The binder covers a surface of a flowering-plant autophagy-related protein where strands and helices meet, forming hydrophobic patches bordered by lysines and arginines. It is a 66-residue minibinder that makes contact through its first helix, its third helix and a terminal loop. All structures and binding outcomes here are computed rather than measured.

Target sequence: MAKSSFKLEHPLERRQAEAARIREKYPDRIPVIVEKAERSDIPDIDKKKYLVPADLTVGQFVYVVRKRIKLSSEKAIFIFIKNTLPPTAALMSSIYEENKDEDGFLYMTYSGENTFGF

Starting binder: PSLEERVRAVTARLEAILSIAVDLPPKEVDKIIRVLEVEERRQTNPRIKEVYKIYIKLLMALPYPQ

Co-folded model of the target and the binder:
């Protein structure tokens, strides 16, 4: 089972309160937690919390993540939601509604491998 | 310059801005977004406006303050 360091560091009540506050203040944004897959050799991301425009596509957000980790254009990145690869053309708002956590955040894991690693 | 040449030039400039912005504090990114929103509103060509809109959304997707 994959474990989120954000969930380990922050109690559920605080995560719920933060996500609710964000959604109220920024109703056109999606609160997202991005973390590296535990065993992947891809560079770590230095910031986990993102407010993503609801009408951004998954592929557009992956592009932003690539820029943040400064991944060279020839190296692959795979972003997973609940151990599956989401469609790149899907809107972040649609992904959020289908996959948001009980705390109100959307959790995404990135890896250099096409399979979800632990 | 042709429309295609203009589109490429705008895209290249906005891409360079994004590449710099990934290392900037959120307040500085917000300033960039505001400038680009003004520039986008002044564009008359729909393709050029769309390029601006895409890059503004990419900039908005950078991390927010803790």
């Amino acid at each position: 089972m994959a474990k989120s360091s954000f969930k380990l560091e922050h109690p559920l009540e605080r995560r719920q309160a933060e996500a609710a506050r964000i959604r109220e203040k920024y109703p056109d944004r999606i609160p997202v937690i991005v973390e590296k897959a535990e065993r992947s050799d891809i560079p770590d991301i230095d910031k986990k919390k993102y407010l993503v425009p609801a009408d951004l596509t998954v592929g557009q957000f992956v592009y932003v993540v690539r820029k943040r980790i400064k991944l060279s254009s020839e190296k692959a990145i795979f972003i997973f939601i609940k151990n599956t690869l989401p469609p790149t053309a899907a809107l972040m708002s649609s992904i959020y509604e289908e996959n948001k956590d009980e705390d109100g955040f959307l959790y995404m894991t990135y890896s250099g491998e096409n399979t979800f690693g632990f | 310059p042709s429309l295609e040449e203009r589109v490429r030039a705008v895209t290249a400039r906005l891409e360079a801005i994004l590449s710099i912005a990934v290392d900037l504090p959120p307040k500085e990114v917000d300033k960039i977004i505001r400038v680009l929103e003004v520039e986008e509103r002044r564009q008359t060509n729909p393709r050029i406006k769309e390029v601006y809109k895409i890059y503004i959304k990419l900039l908005m997707a950078l991390p927010y303050p803790q």

Each step applies one or two swaps to the current lead, the best binder so far, beginning with the starting sequence.

Q: Could S19Q with K57W weaken the interaction with the target?

A: Yes, it is predicted to weaken it greatly. In the current lead, S19 hydrogen-bonds to target K67, and K57 forms a salt bridge with target D55. Tryptophan cannot supply that charge, but the variant has no reliable modelled pose, and neither swap can be blamed alone. Both are dropped.

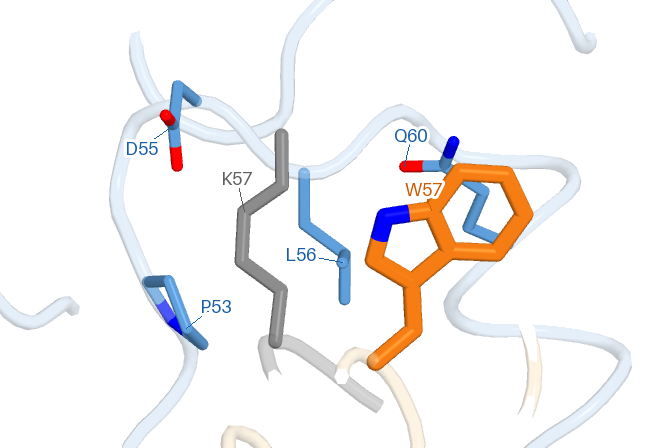
K57W near target P53, D55, L56 and Q60, with the old side chain gray, the new one orange and target residues blue. Each close-up shows one of several predicted models, with close polar atoms joined by dashes; a bond that most other predictions lack is treated as absent in the text.

Q: Could you tell me whether Q66S loses or gains affinity relative to the current lead?

A: Neither gain nor loss is predicted. Q66 touches and hydrogen-bonds to target K49, while serine makes no lasting contact, suggesting that this terminal side chain contributes little. The swap is not kept.

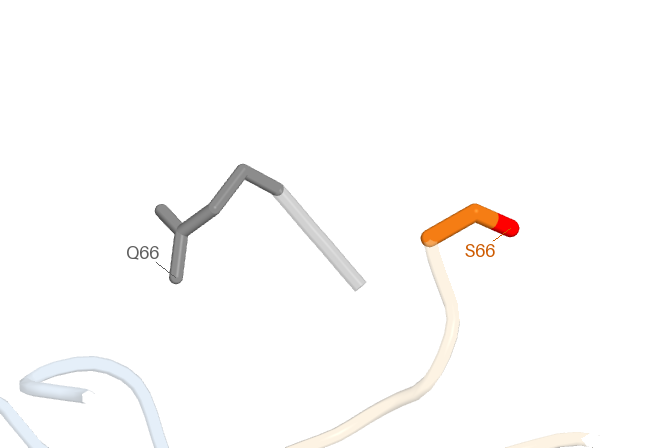
Q66S, with the old binder laid onto the new pose and no target residue near enough to draw.

Q: Should I expect A61Y to boost binding?

A: No, expect a steep decline. A61, in the loop, rests against target F61 and V64. The tyrosine variant cannot be placed with confidence, perhaps because the ring is too large for this space. Alanine stays.

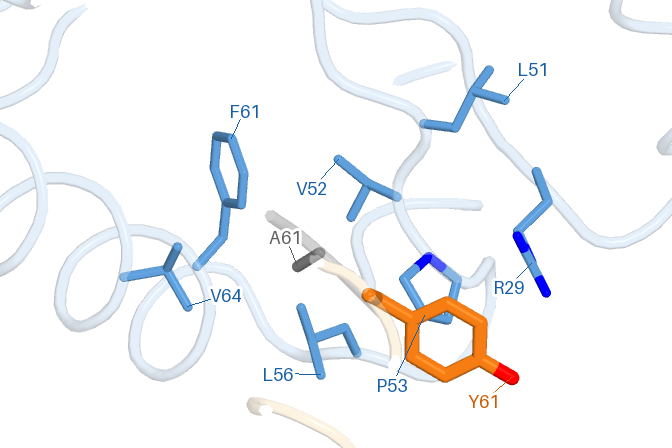
A61Y among target R29, L51, V52, P53, L56, F61 and V64.

Q: Could V22I with D23K weaken the interaction?

A: Unlikely; predicted binding stays similar. On the first helix, isoleucine keeps valine's contact with target K67 and backbone hydrogen bond to target R68, and adds packing against the latter. K23 gives up the salt bridge to target K70, and binder A61 loses touch with target V64. Gains and losses may cancel, or all be minor. Neither swap is kept.

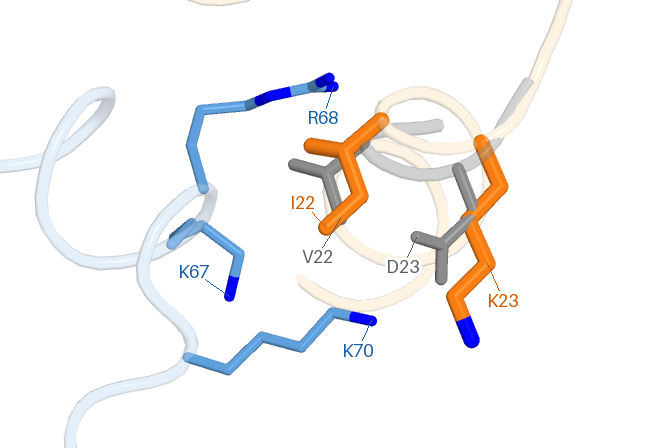
V22I and D23K beside target K67, R68 and K70.

Q: Does the variant with V22Y and A61Y lose or gain affinity?

A: It loses a great deal of predicted affinity. Large rings replace small side chains beside target K67 and target F61, and no dependable pose emerges. A61Y does similar damage alone, so this says little about V22Y. Both are dropped.

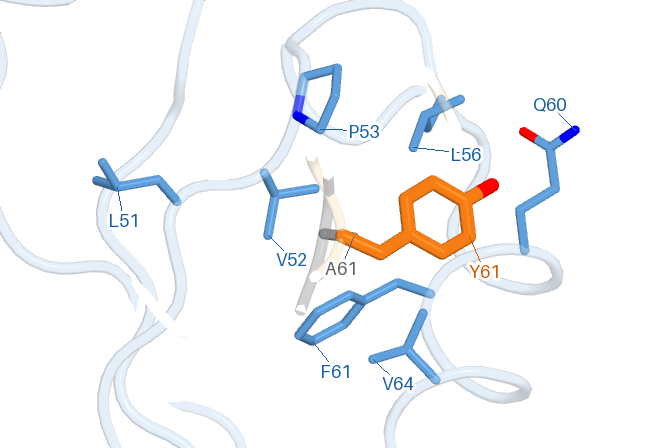
A61Y near target L51, V52, P53, L56, Q60, F61 and V64.

Q: Should I expect E15D with L58M to boost binding?

A: Yes, a large boost is predicted. On the first helix, the shorter aspartate keeps glutamate's hydrogen bond and packing with target Y63 and its salt bridge to target K67. On the third, flexible methionine covers target Q60, Y63 and V64, as leucine does. Elsewhere, binder V22 gains packing against target R68 and binder I54 against target Q60, while A61 loses target V64. The helices may settle into a better fit, though neither swap is tested alone. This variant becomes the current lead.

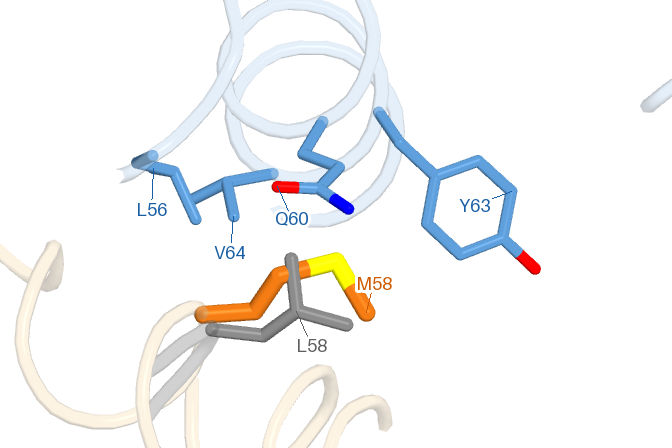
L58M beside target L56, Q60, Y63 and V64.

Q: Could S19T weaken the interaction?

A: Unlikely; it is expected to stay similar. Serine and threonine both carry a hydroxyl and both hydrogen-bond to target K67, so the extra methyl appears to add little. Serine stays.

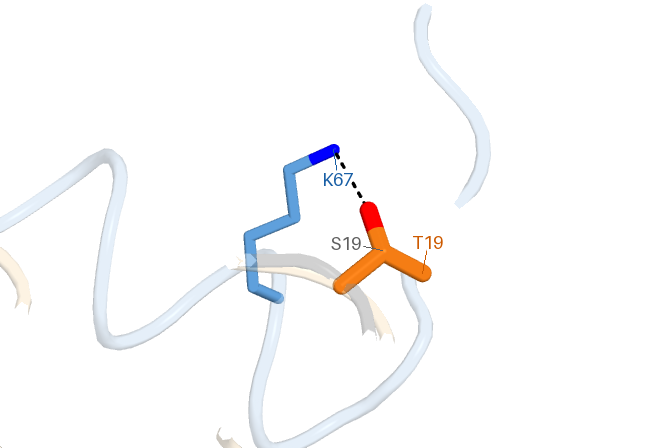
S19T beside target K67.

Q: Please tell me, does M60K with Y64W lose or gain affinity?

A: Neither, according to the prediction. Lysine keeps methionine's contact with target P53 and backbone hydrogen bond to target R29, but no longer lies against that arginine. Tryptophan extends tyrosine's hydrophobic contacts to target P31 and F105 while losing the hydrogen bond to target E18. Binder K57 also gains a hydrogen bond to the backbone of target D55. These changes may offset one another, and the current lead stands.

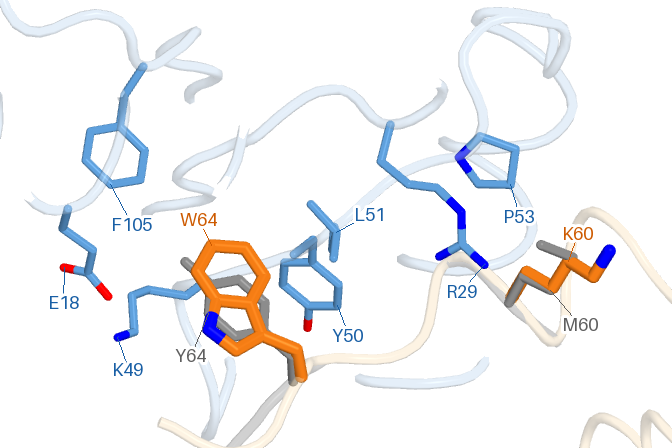
Y64W and M60K with target E18, R29, K49, Y50, L51, P53 and F105.

Q: Should I expect D15I to boost binding?

A: No, expect a decline. Isoleucine can form neither the hydrogen bond to target Y63 nor the salt bridge to target K67, and it only grazes those residues. Losing the polar links is the likely cost, and aspartate stays.

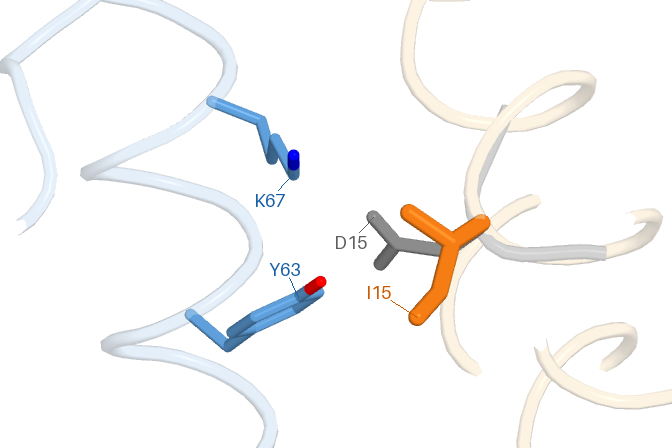
D15I beside target Y63 and K67.

Q: Could D15Y weaken the interaction?

A: Yes, predicted binding is much weaker. Tyrosine lies against target Y63 and K67 and hydrogen-bonds to the lysine, and binder A61 regains target V64. That apparently cannot replace aspartate's salt bridge and its hydrogen bond to target Y63. The contacts do not explain why tyrosine fares worse than isoleucine. The swap is dropped.

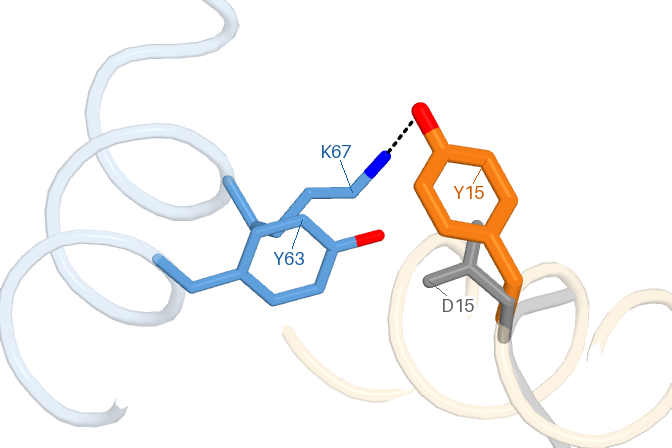
D15Y beside target Y63 and K67.

Q: Does L18R with M58R lose or gain affinity relative to the current lead?

A: It is predicted to lose heavily. L18 sits against target Y63 and K67, and M58 against target Q60, Y63 and V64. Positive charges probably suit this largely hydrophobic patch beside a lysine poorly, although there is no trustworthy pose to inspect. Neither swap is kept.

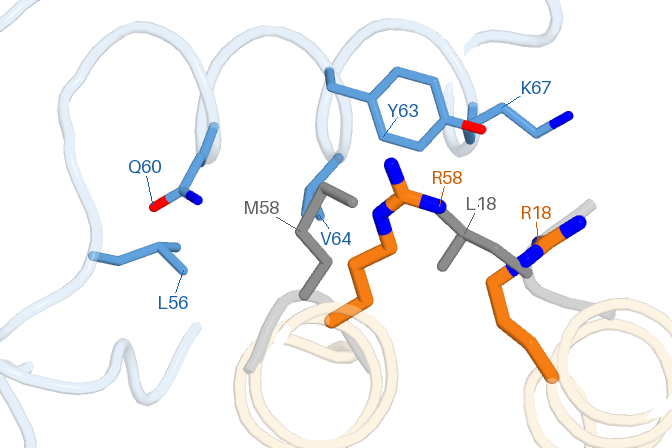
M58R and L18R near target L56, Q60, Y63, V64 and K67.

Q: Should I expect A61V to boost binding?

A: Yes, a boost is predicted. In the current lead, alanine touches target V52 and F61, whereas valine touches target Y50, F61 and V64. Taken with the tyrosine result, this suggests room for a modestly larger hydrophobic group but not a ring. A61V joins the current lead.

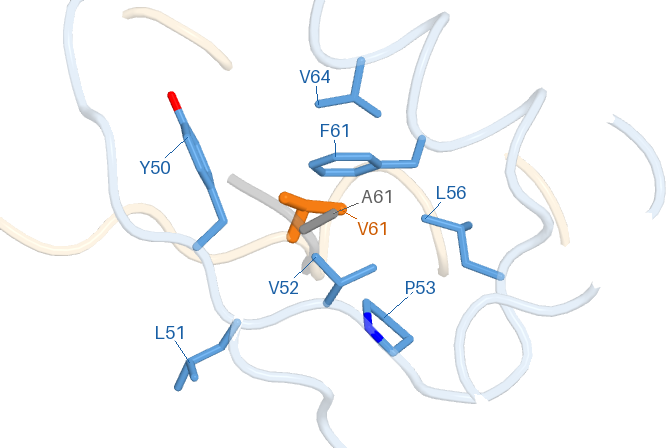
A61V among target Y50, L51, V52, P53, L56, F61 and V64.

Q: Could D15A with V22Q weaken the interaction?

A: Yes, a sharp weakening is predicted. Alanine loses aspartate's polar links and scarcely reaches target Y63 and K67. Glutamine keeps valine's packing against target K67 and R68 and hydrogen-bonds to their backbone. Binder L18 loses target K67, while binder Y55 now touches and hydrogen-bonds to target Y63. The missing aspartate probably contributes, but the share due to V22Q is unknown. Both are dropped.

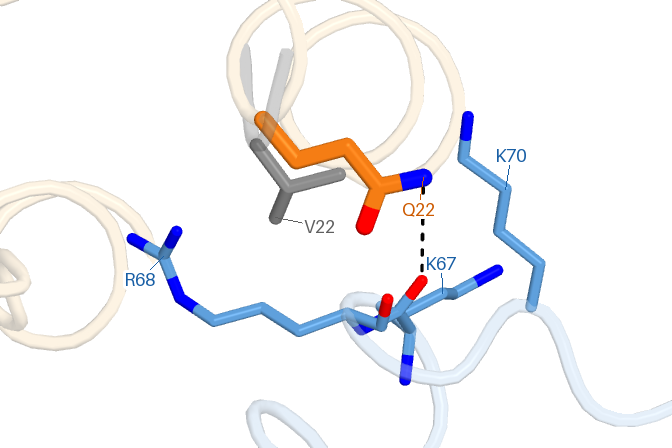
V22Q beside target K67, R68 and K70.

Q: Could you tell me whether D15G loses or gains affinity?

A: It loses predicted affinity. Glycine has almost no contact with target Y63 and K67, and it tends to destabilize helices. Binder Y55 again picks up packing and a hydrogen bond with target Y63, apparently without making up the loss. Aspartate stays.

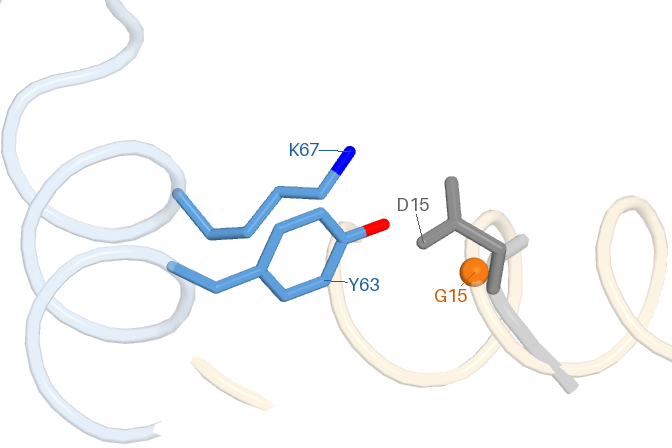
D15G beside target Y63 and K67.

Q: Should I expect M58R alone to boost binding?

A: No, expect a large decline. Arginine still touches target Y63 and V64 but loses methionine's contact with target Q60, and its charge is probably costly to bury here. The swap is damaging even without L18R, and methionine stays.

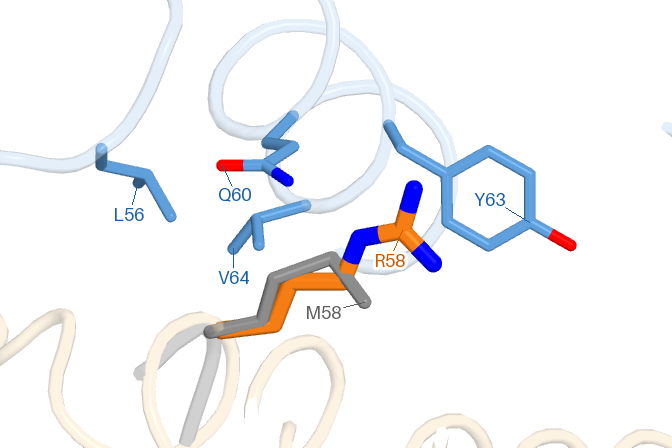
M58R beside target L56, Q60, Y63 and V64.

Q: Could L62Q with Y64W weaken the interaction?

A: Unlikely; it is predicted to strengthen it. Glutamine keeps leucine's backbone pairing with target L51. Tryptophan keeps tyrosine's backbone pairing with target K49 and packing against target I22, K49 and L51. It also reaches target E18, P31, Y50 and F105, hydrogen-bonding to the glutamate. Fuller occupation of this pocket is a plausible cause, but Y64W brings no gain alongside M60K, so it cannot take sole credit. Both swaps are kept.

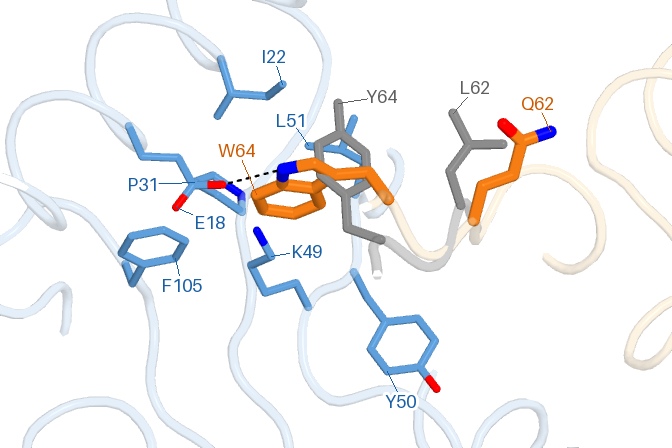
Y64W and L62Q with target E18, I22, P31, K49, Y50, L51 and F105.

The best design overall carries E15D, L58M, A61V, L62Q and Y64W, and is predicted to bind far better than the start.

Final binder: PSLEERVRAVTARLDAILSIAVDLPPKEVDKIIRVLEVEERRQTNPRIKEVYKIYIKMLMVQPWPQ

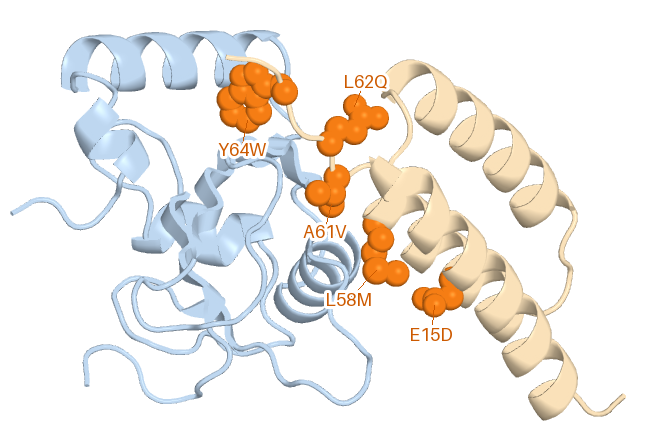
The final complex, with the target pale blue, the binder pale orange and side chains that differ from the start as orange spheres.

Against this target, the predictions favor an acidic side chain at binder position 15, aspartate in the best design, to engage target Y63 and K67. Nearby, they favor hydrophobic packing from L18 and M58 against the same target helix. In the loop, they favor a compact valine at 61 and, together with Q62, a tryptophan at 64 in the pocket around target I22, L51 and F105, with the backbone paired to target K49 and L51.

Binder positions 19, 22, 23, 60 and 66 tolerate at least one swap with little predicted change. The predictions argue against removing the acid at 15, putting arginine at 58, or placing a ring as large as tyrosine at 61.